# A nanobody against the arginine repressor of the Enterobacter cloacae complex

Target, the arginine repressor: MNPQLRPAPDAARTVSEMVVSVEHNSEFILIHTVAGYGRAVARILDYHQLPEILGVVAGSSIVWVAPRVVKRTALVHKQINYFTQNALIFTKNRLH

Starting nanobody, numbered sequentially along the chain: EVQLVESGGGLVQAGGSLRLSCVASGIDIGFSYNAWYRQPPGNERDWVATIFRDDVDYADSVKGRFTVSRDNAKNTLYLQMNSLEPEDTATYYCWDFMHRIWGQGTLVTVSS

This is the structural model for those sequences.
């Protein structure tokens, strides 16, 4: 986790708790997750419907992210880093 | 509730300028990750620019002509469009990352 990227409110827990790293090679992005959390991270990412993401594929501890436009891979990498630091794990539960 | 409302669109001649506004409610625009997108007639929405705090990124097609800015006191995001070309004709949308919301759009028509 990167605590320097945790702007979240007191009660919030973010996706960063399930993320080990976010890397890219200028063609696609890989999110390395805590073991067993790949599909959970992918589900939360899909919920956000990021316009610059073409698609994602989840394994048990990895999420593959295809950018819609390859030249914008670095932009998508920035968006994913923002996502991991700010997207809440229990968004629906906070409405109770 | 979170809402984004775009305004400032209209008809303008090529070479002209126009400033679009996106007024936000229910969020603090100063701490949001936001973007401008545009949808030319008959085409998909296409990325124009992104802003988060002081970090702004632009699509190559608008760089040097368009500028994104923010007025935190008015909770408003702006898109200043200079040296407009007919290819800039589109409905312009404001977008918020975390809430997955779009404004309803404002139409910009650039005539030759």
């Amino acid at each position: 986790m990167n605590p320097q990227l945790r702007p979240a409110p007191d009660a919030a827990r973010t996706v960063s708790e399930m993320v080990v790293s976010v890397e890219h090679n200028s063609e696609f992005i890989l999110i390395h997750t805590v073991a067993g959390y790949g599909r959970a991270v992918a589900r939360i990412l899909d919920y956000h419907q990021l316009p610059e993401i073409l698609g994602v594929v989840a394994g048990s501890s990895i999420v593959w992210v295809a950018p819609r436009v390859v030249k914008r891979t670095a932009l998508v990498h920035k968006q994913i880093n923002y996502f991991t630091q700010n997207a809440l794990i229990f968004t629906k539960n906070r409405l109770h | 509730e979170v809402q984004l409302v775009e305004s400032g669109g209209g008809l303008v001649q090529a070479g002209g300028s126009l400033r679009l506004s996106c007024v936000a409610s229910g969020i603090d625009i100063g701490f949001s990750y936001n973007a401008w997108y545009r949808q030319p007639p008959g085409n998909e929405r296409d990325w124009v620019a992104t802003i988060f705090r002081d970090d702004v990124d632009y699509a190559d097609s608008v760089k040097g002509r368009f500028t994104v800015s923010r007025d935190n006191a008015k909770n408003t995001l702006y898109l200043q469009m200079n040296s407009l070309e007919p290819e800039d004709t589109a409905t312009y949308y404001c977008w918020d990352f975390m809430h997955r919301i779009w404004g309803q759009g404002t139409l910009v028509t650039v005539s030759s």

All structures here were generated by a model, and the effects on binding were computed from them rather than measured.

## The three CDR loops

The first mutant had tyrosine in place of the binder's Phe52, serine in place of Asp55 and phenylalanine in place of Met98. The predicted call was worse binding than the starting design, which remained the parent. In CDR2, Tyr52 still lay against the target's Tyr82, but Ser55 could not replace the salt bridge to the target's Lys78. In CDR3, Phe98 reached the target's Leu5 while giving up its His48 and Ala87. Either loss may have mattered.

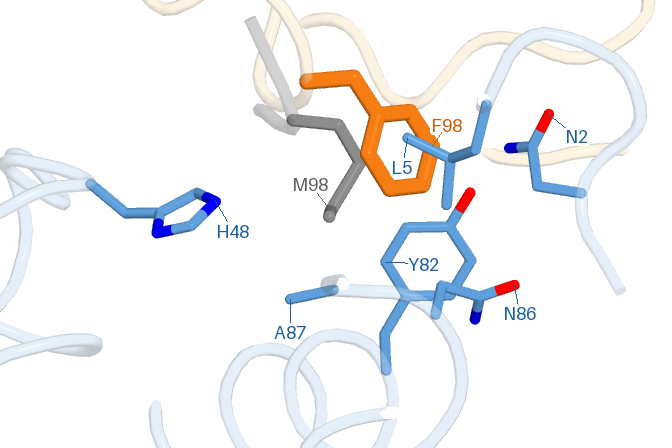
Phenylalanine in place of Met98 near the target's Leu5, His48, Tyr82, Asn86 and Ala87, with the old side chain gray, the new one orange and target residues blue. Throughout, dashed lines are the polar contacts of just the one model drawn; the text goes by what most predictions agree on, which may be fewer bonds.

Carrying tyrosine in place of Phe31 and asparagine in place of Arg100, the next mutant matched the parent in predicted binding and was not kept. Either ring at CDR1 position 31 only grazed the target's Tyr82. The shorter Asn100 lost the arginine's hydrogen bonds to the target's Tyr47 backbone and Gln49, so these seemed dispensable in this parent.

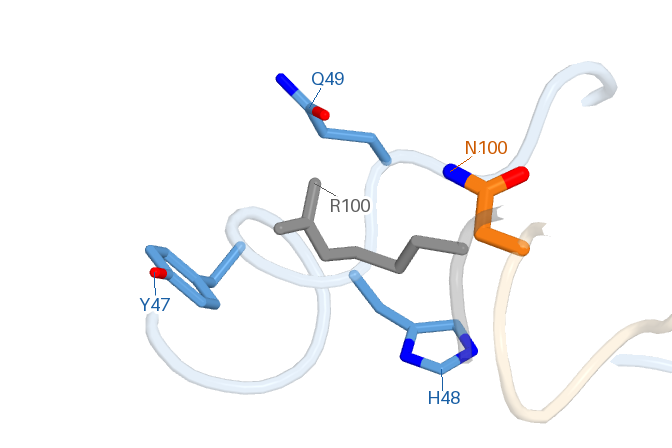
Asparagine in place of Arg100, with the target's Tyr47, His48 and Gln49.

Methionine in place of Ser32, valine in place of Phe52 and serine in place of Asp57 seemed, in the model, highly unfavorable to binding. The mutant could not be placed reliably on the target. It had given up a ring against the target's Tyr82 and an acid paired with its Lys78, but without a trustworthy structure the cause stayed open.

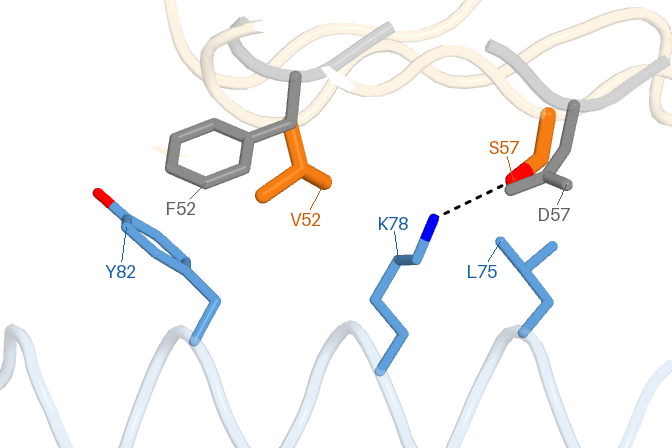
Serine in place of Asp57 and valine in place of Phe52, with the target's Leu75, Lys78 and Tyr82.

The model's guess was that aspartate in place of Ser32 and leucine in place of Phe52 left binding about unchanged, and the parent stayed. Asp32 added a hydrogen bond to the target's Tyr82, while Leu52 kept packing against it. Position 52 apparently needed no aromatic ring.

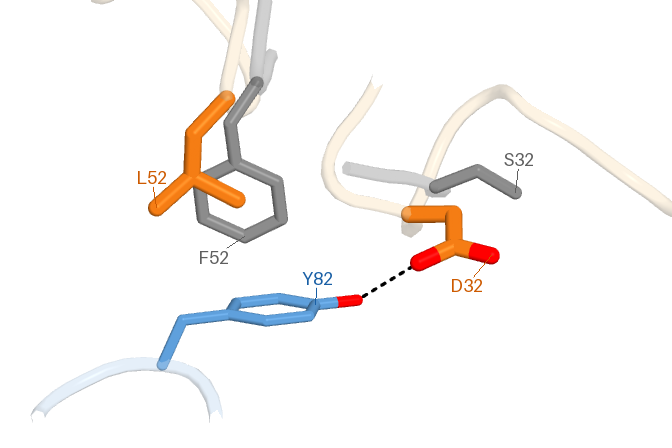
Leucine in place of Phe52 and aspartate in place of Ser32, beside the target's Tyr82.

## CDR3 and the target's His48 and Phe83

The predicted effect of leucine in place of Tyr33, leucine in place of Phe52 and glycine in place of Phe97 was an improvement, and this mutant became the parent. Phe97 had lain against the target's Leu50, Gln79, Tyr82 and Phe83; Gly97 instead made a backbone hydrogen bond to its His48. Leu33 kept the target's Gln79 but left Tyr82, and Leu52 added the target's Lys78. The binder's Phe31 backbone now bonded to the target's Tyr82, and the binder's Met98 reached the target's Phe83. Removing bulk may have let the loops settle closer, though no single change could be credited.

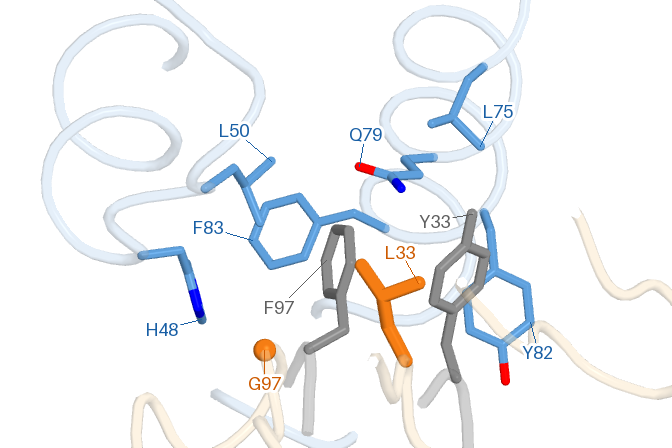
Glycine in place of Phe97 and leucine in place of Tyr33, with the target's His48, Leu50, Gln79, Tyr82 and Phe83.

Next came asparagine in place of Ser32, alanine in place of Leu52 and histidine in place of Gly97. The computed call was weaker binding. His97 touched the target's Leu50 but lost the backbone bond to its His48, and the small Ala52 no longer reached the target's Lys78. Asn32 stayed at the edge of the interface.

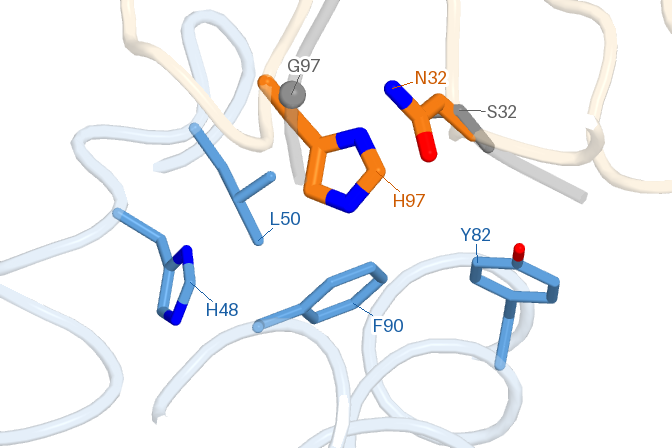
Histidine in place of Gly97 and asparagine in place of Ser32, with the target's His48, Leu50 and Tyr82.

A mutant carrying proline in place of Gly97, valine in place of Met98 and isoleucine in place of Arg100 underperformed the parent in modelled binding. Pro97 leaned on the target's Tyr82, and the backbone bond to its His48 passed to Val98. Ile100 kept the arginine's packing but not its hydrogen bond to the target's Tyr47. Contacts also slipped in CDR1 and CDR2, suggesting that the reshaped CDR3 disturbed the wider fit.

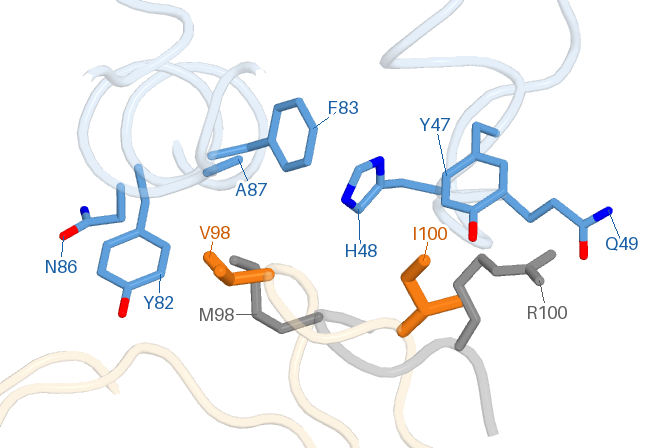
Valine in place of Met98 and isoleucine in place of Arg100, with the target's Tyr47, His48, Tyr82, Asn86 and Ala87.

Leucine in place of Phe31, histidine in place of Arg53 and serine in place of Gly97 appeared unfavorable to predicted binding. Leu31 preserved the backbone bond to the target's Tyr82, but His53 hardly reached that ring, on which the arginine had rested. Ser97 lost the bond to the target's His48 and took over the contact with its Phe83 from the binder's Met98.

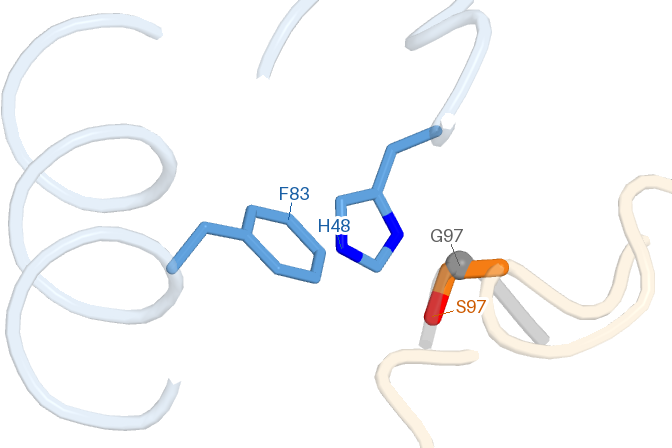
Serine in place of Gly97, with the target's His48 and Phe83.

The expectation for tryptophan in place of Phe31 and alanine in place of Gly97 was weaker binding. Both positions lost their backbone hydrogen bonds, to the target's Tyr82 and His48 respectively, and kept only glancing contacts. Even a methyl group at 97 may have been too much, since glycine permits close approaches and backbone angles that other residues resist.

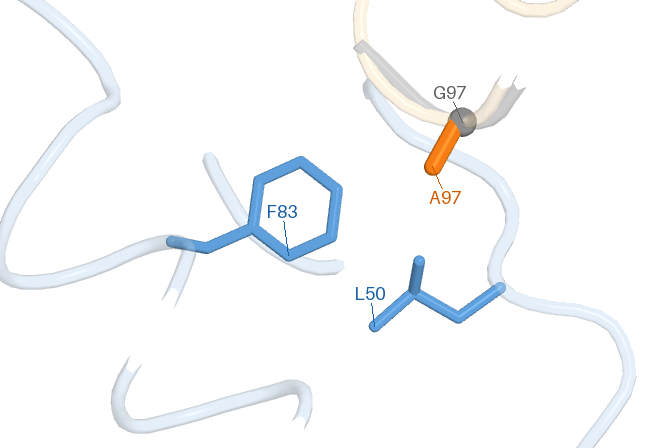
Alanine in place of Gly97 near the target's Leu50 and Phe83, with the old binder laid onto the new pose.

The computed effect of isoleucine in place of Phe31 and isoleucine in place of Arg100 was a reduction in binding. Ile31 kept the backbone bond to the target's Tyr82. Ile100 traded the target's Tyr47, hydrogen bond included, for its Leu50. Packing thinned at the binder's Leu52, Trp95 and Met98, and a new salt bridge from its Asp60 to the target's Lys71 apparently did not compensate.

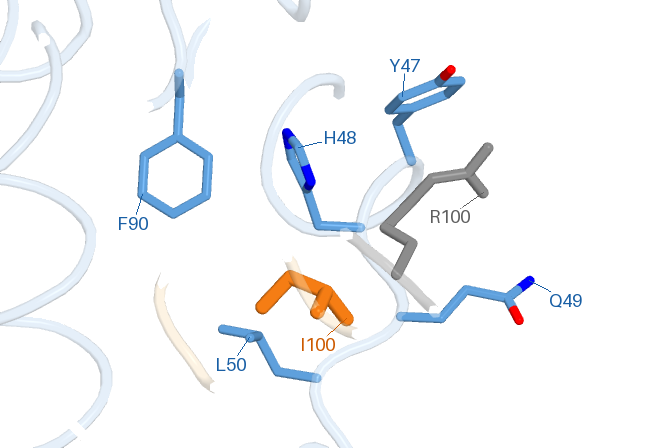
Isoleucine in place of Arg100, with the target's Tyr47, His48, Gln49 and Leu50.

## The loops facing the target's Gln79 and Tyr82

Another mutant had phenylalanine in place of Leu33 and isoleucine in place of Arg53. The predicted call was far worse. Phe33 added the target's Leu50 and Tyr82 to its contact with Gln79, and Ile53 still rested on the target's Tyr82. These contacts did not explain the drop, and more packing was evidently no guarantee of a better design.

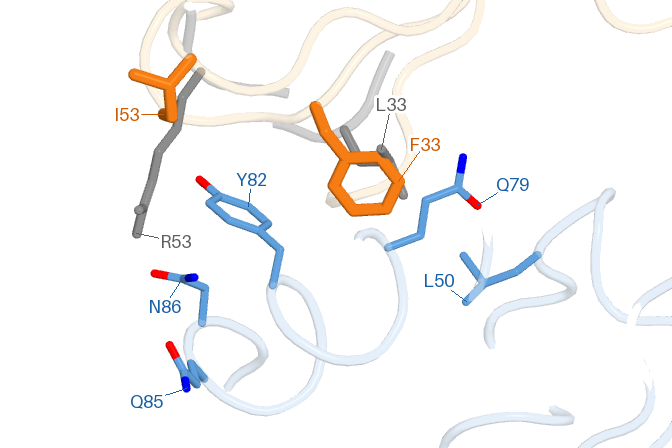
Phenylalanine in place of Leu33 and isoleucine in place of Arg53, with the target's Leu50, Gln79 and Tyr82.

With valine in place of Met98 and tyrosine in place of Arg100, the binder fell short of the parent in predicted binding. Val98 touched the target's Tyr82 rather than its Phe83 and Asn86, while Tyr100 kept the target's His48 but lost its Tyr47. Long, flexible side chains may have suited this stretch of CDR3 better.

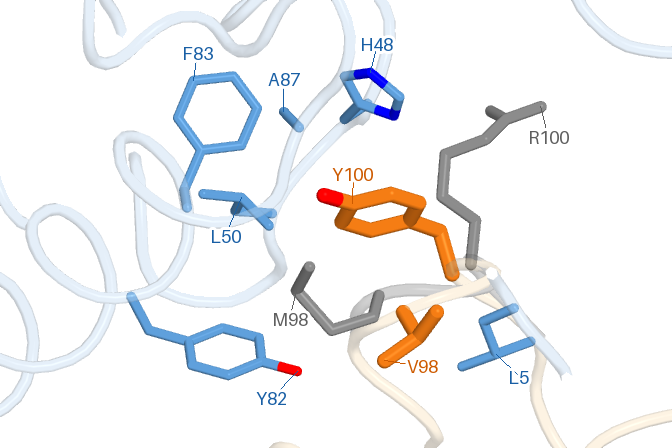
Tyrosine in place of Arg100 and valine in place of Met98 near the target's His48, Tyr82 and Phe83, with the old binder laid onto the new pose.

Histidine in place of both Leu33 and Leu52 seemed strongly unfavorable to modelled binding, and no dependable bound arrangement emerged. The leucines had packed against the target's Lys78, Gln79 and Tyr82. Polar rings may have fitted poorly there, although there were no new contacts to confirm it.

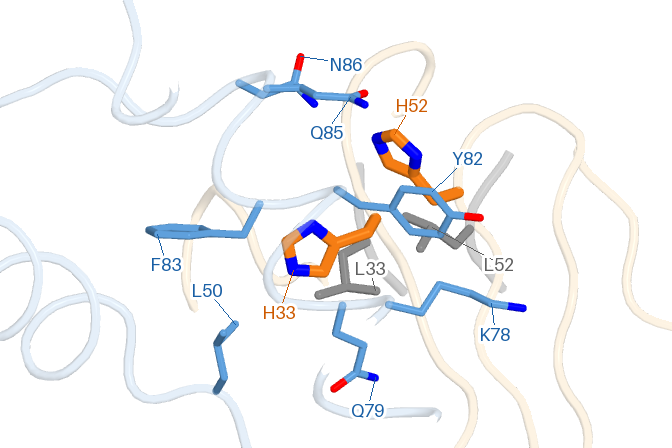
Histidine in place of Leu33 and Leu52, with the target's Lys78, Gln79 and Tyr82.

## CDR2 and the target's helix from Lys78 to Asn86

The model's guess was that asparagine in place of Asp55 and leucine in place of Asp57 strengthened binding, and this mutant became the parent. Both salt bridges to the target's Lys78 disappeared, and the binder shifted. Asn55 hydrogen-bonded to the target's Asn86 and made a backbone bond with its Tyr82. Leu57 lay across the target's Lys78, Gln79 and Tyr82. The binder's Leu33 moved from the target's Gln79 to its His48, and the binder's Thr50 gained the target's Tyr82. Exposed salt bridges compete with water, so close packing and neutral hydrogen bonds may have been worth more.

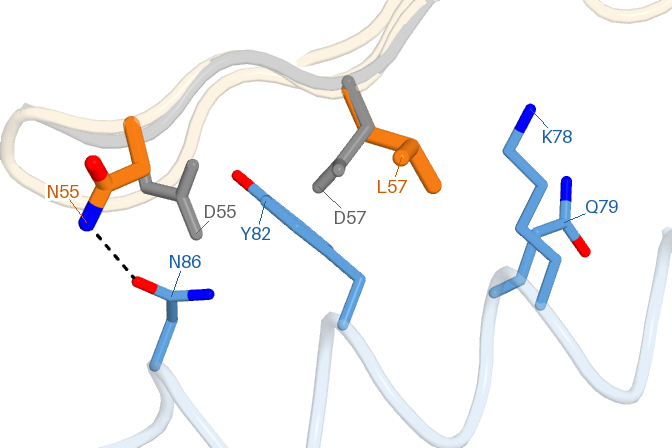
Leucine in place of Asp57 and asparagine in place of Asp55 beside the target's Lys78, Gln79, Tyr82 and Asn86, with the old binder laid onto the new pose.

The predicted effect of tryptophan in place of Leu52 and arginine in place of Met98 was a reduction in binding. Trp52 kept the leucine's contacts with the target's Tyr82, Asn86 and Ala87 and added its His48 and Phe83. Arg98, however, only brushed the target's Tyr47, where methionine had made a backbone bond and packed against the target's His48. Backbone bonds at the binder's Thr50 and Gly97 also vanished, perhaps outweighing the extra packing.

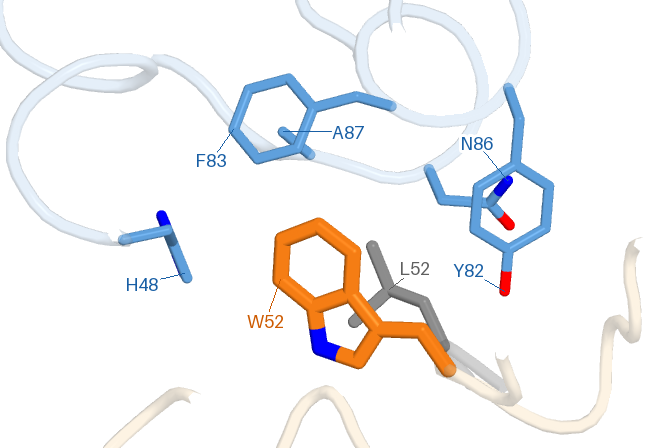
Tryptophan in place of Leu52, with the target's His48, Tyr82, Phe83, Asn86 and Ala87.

Tryptophan in place of Leu52 was then paired with proline in place of Val56. The computed call was essentially no difference, so the parent stayed. Trp52 made the same broad contacts, and position 56 remained peripheral. The gain may have been offset by losses at the binder's Leu33, Thr50 and Asn55.

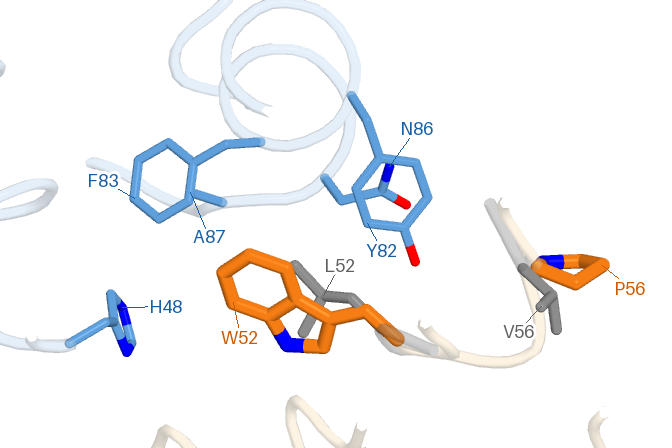
Tryptophan in place of Leu52 and proline in place of Val56, with the target's His48, Tyr82, Phe83 and Asn86.

A mutant carrying glutamate in place of Thr50 and arginine in place of Met98 outperformed the parent in predicted binding and succeeded it. The longer Glu50 gave up a backbone bond with the target's Tyr82 but still packed there, and it reached a hydrogen bond with the target's Gln79. This time Arg98 both packed against and hydrogen-bonded to the target's Tyr47. The binder's Trp95 and Gly97 bonded to the target's Gln49 backbone, with Gly97 leaving the target's His48. Arg98 had also appeared in a weaker mutant, so its value probably depended on the accompanying residues.

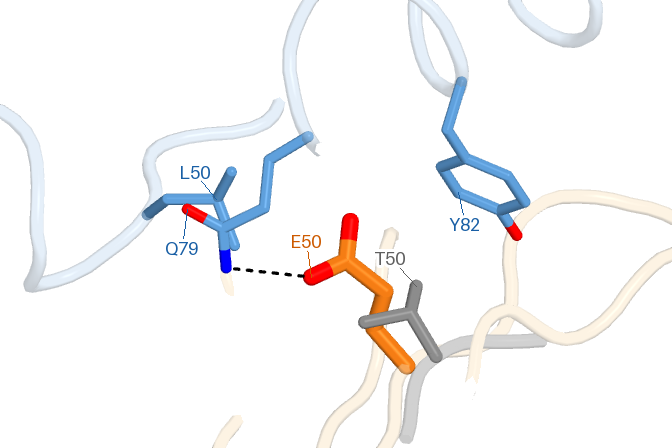
Glutamate in place of Thr50, with the target's Leu50, Gln79 and Tyr82.

Tryptophan in place of Leu52 and asparagine in place of Arg53 appeared highly unfavorable to computed binding, and the model found no convincing placement. In the parent, Arg53 had bonded to the target's Asn86 backbone and packed against its Leu88. Since Trp52 had been tolerated in an earlier parent, losing the arginine was the likelier cause.

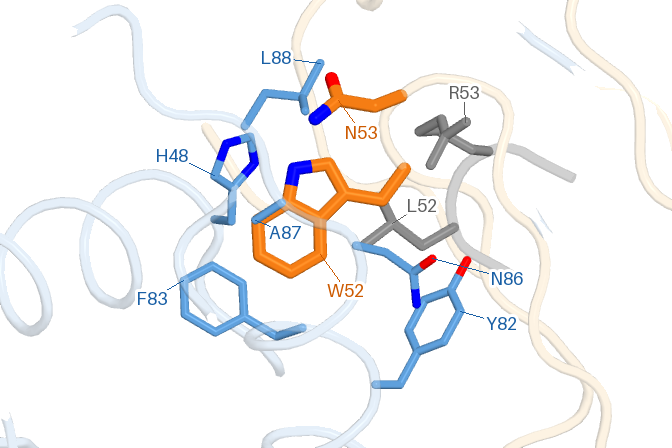
Tryptophan in place of Leu52 and asparagine in place of Arg53, with the target's Tyr82, Asn86, Ala87 and Leu88.

The expectation for threonine in place of Glu50 and asparagine in place of Arg53 was much weaker binding. Thr50 regained its backbone bond with the target's Tyr82 but lost the bond to its Gln79. Asn53 still bonded to the target's Asn86 backbone but fell short of its Leu88. Every mutant lacking Arg53 had ranked below its parent, which suggested that the long side chain mattered, though it was never changed alone.

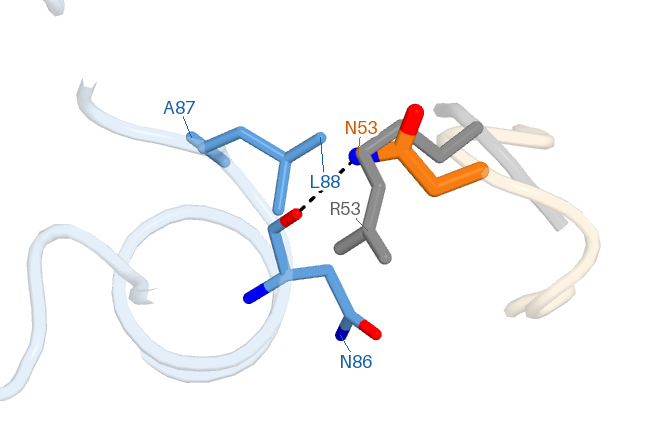
Asparagine in place of Arg53, with the target's Asn86, Ala87 and Leu88.

## The whole interface

The best design was the mutant that introduced Glu50 and Arg98, and it inherited Leu33, Leu52, Asn55, Leu57 and Gly97. Its interface was modelled with confidence, and its predicted binding was far better than that of the start.

Final sequence: EVQLVESGGGLVQAGGSLRLSCVASGIDIGFSLNAWYRQPPGNERDWVAEILRDNVLYADSVKGRFTVSRDNAKNTLYLQMNSLEPEDTATYYCWDGRHRIWGQGTLVTVSS

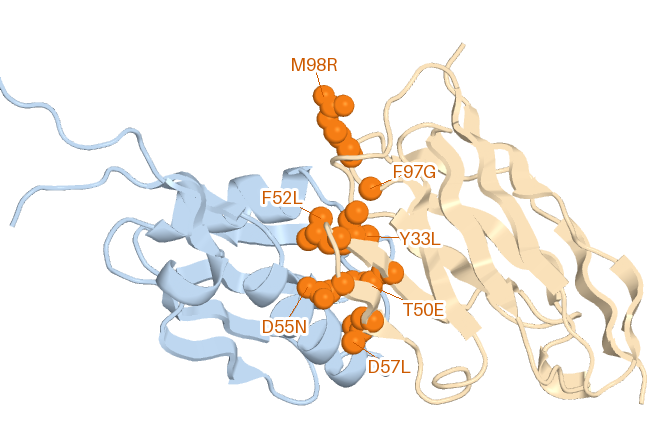
The final complex, with the target pale blue, the binder pale orange and side chains that differ from the start as orange spheres.

Along the target's helix around Tyr82, the predictions favored a CDR2 that combined packing with hydrogen bonds. That meant leucines at 52 and 57, a glutamate at 50 reaching the target's Gln79, an asparagine at 55 for its Asn86, and a long arginine at 53 extending to its Leu88.

At the target's Tyr47 to Leu50, they favored a modest hydrophobic side chain at binder position 33, glycine at 97 for backbone contact, and arginines at 98 and 100. The unchanged binder residues Tyr37, Trp95 and Trp102 covered the target's Pro51, while the binder's Trp47 met the target's Leu75. The binder's Asp46 and Asp60 paired with the target's Arg72 and Lys78, respectively.

The predictions argued against a side chain at 97, replacing Arg53, or putting histidines at 33 and 52 together, and larger rings at 33 or 52 brought more contact without benefit. Because changes always came in groups, these preferences were firmer for the combinations than for any single residue.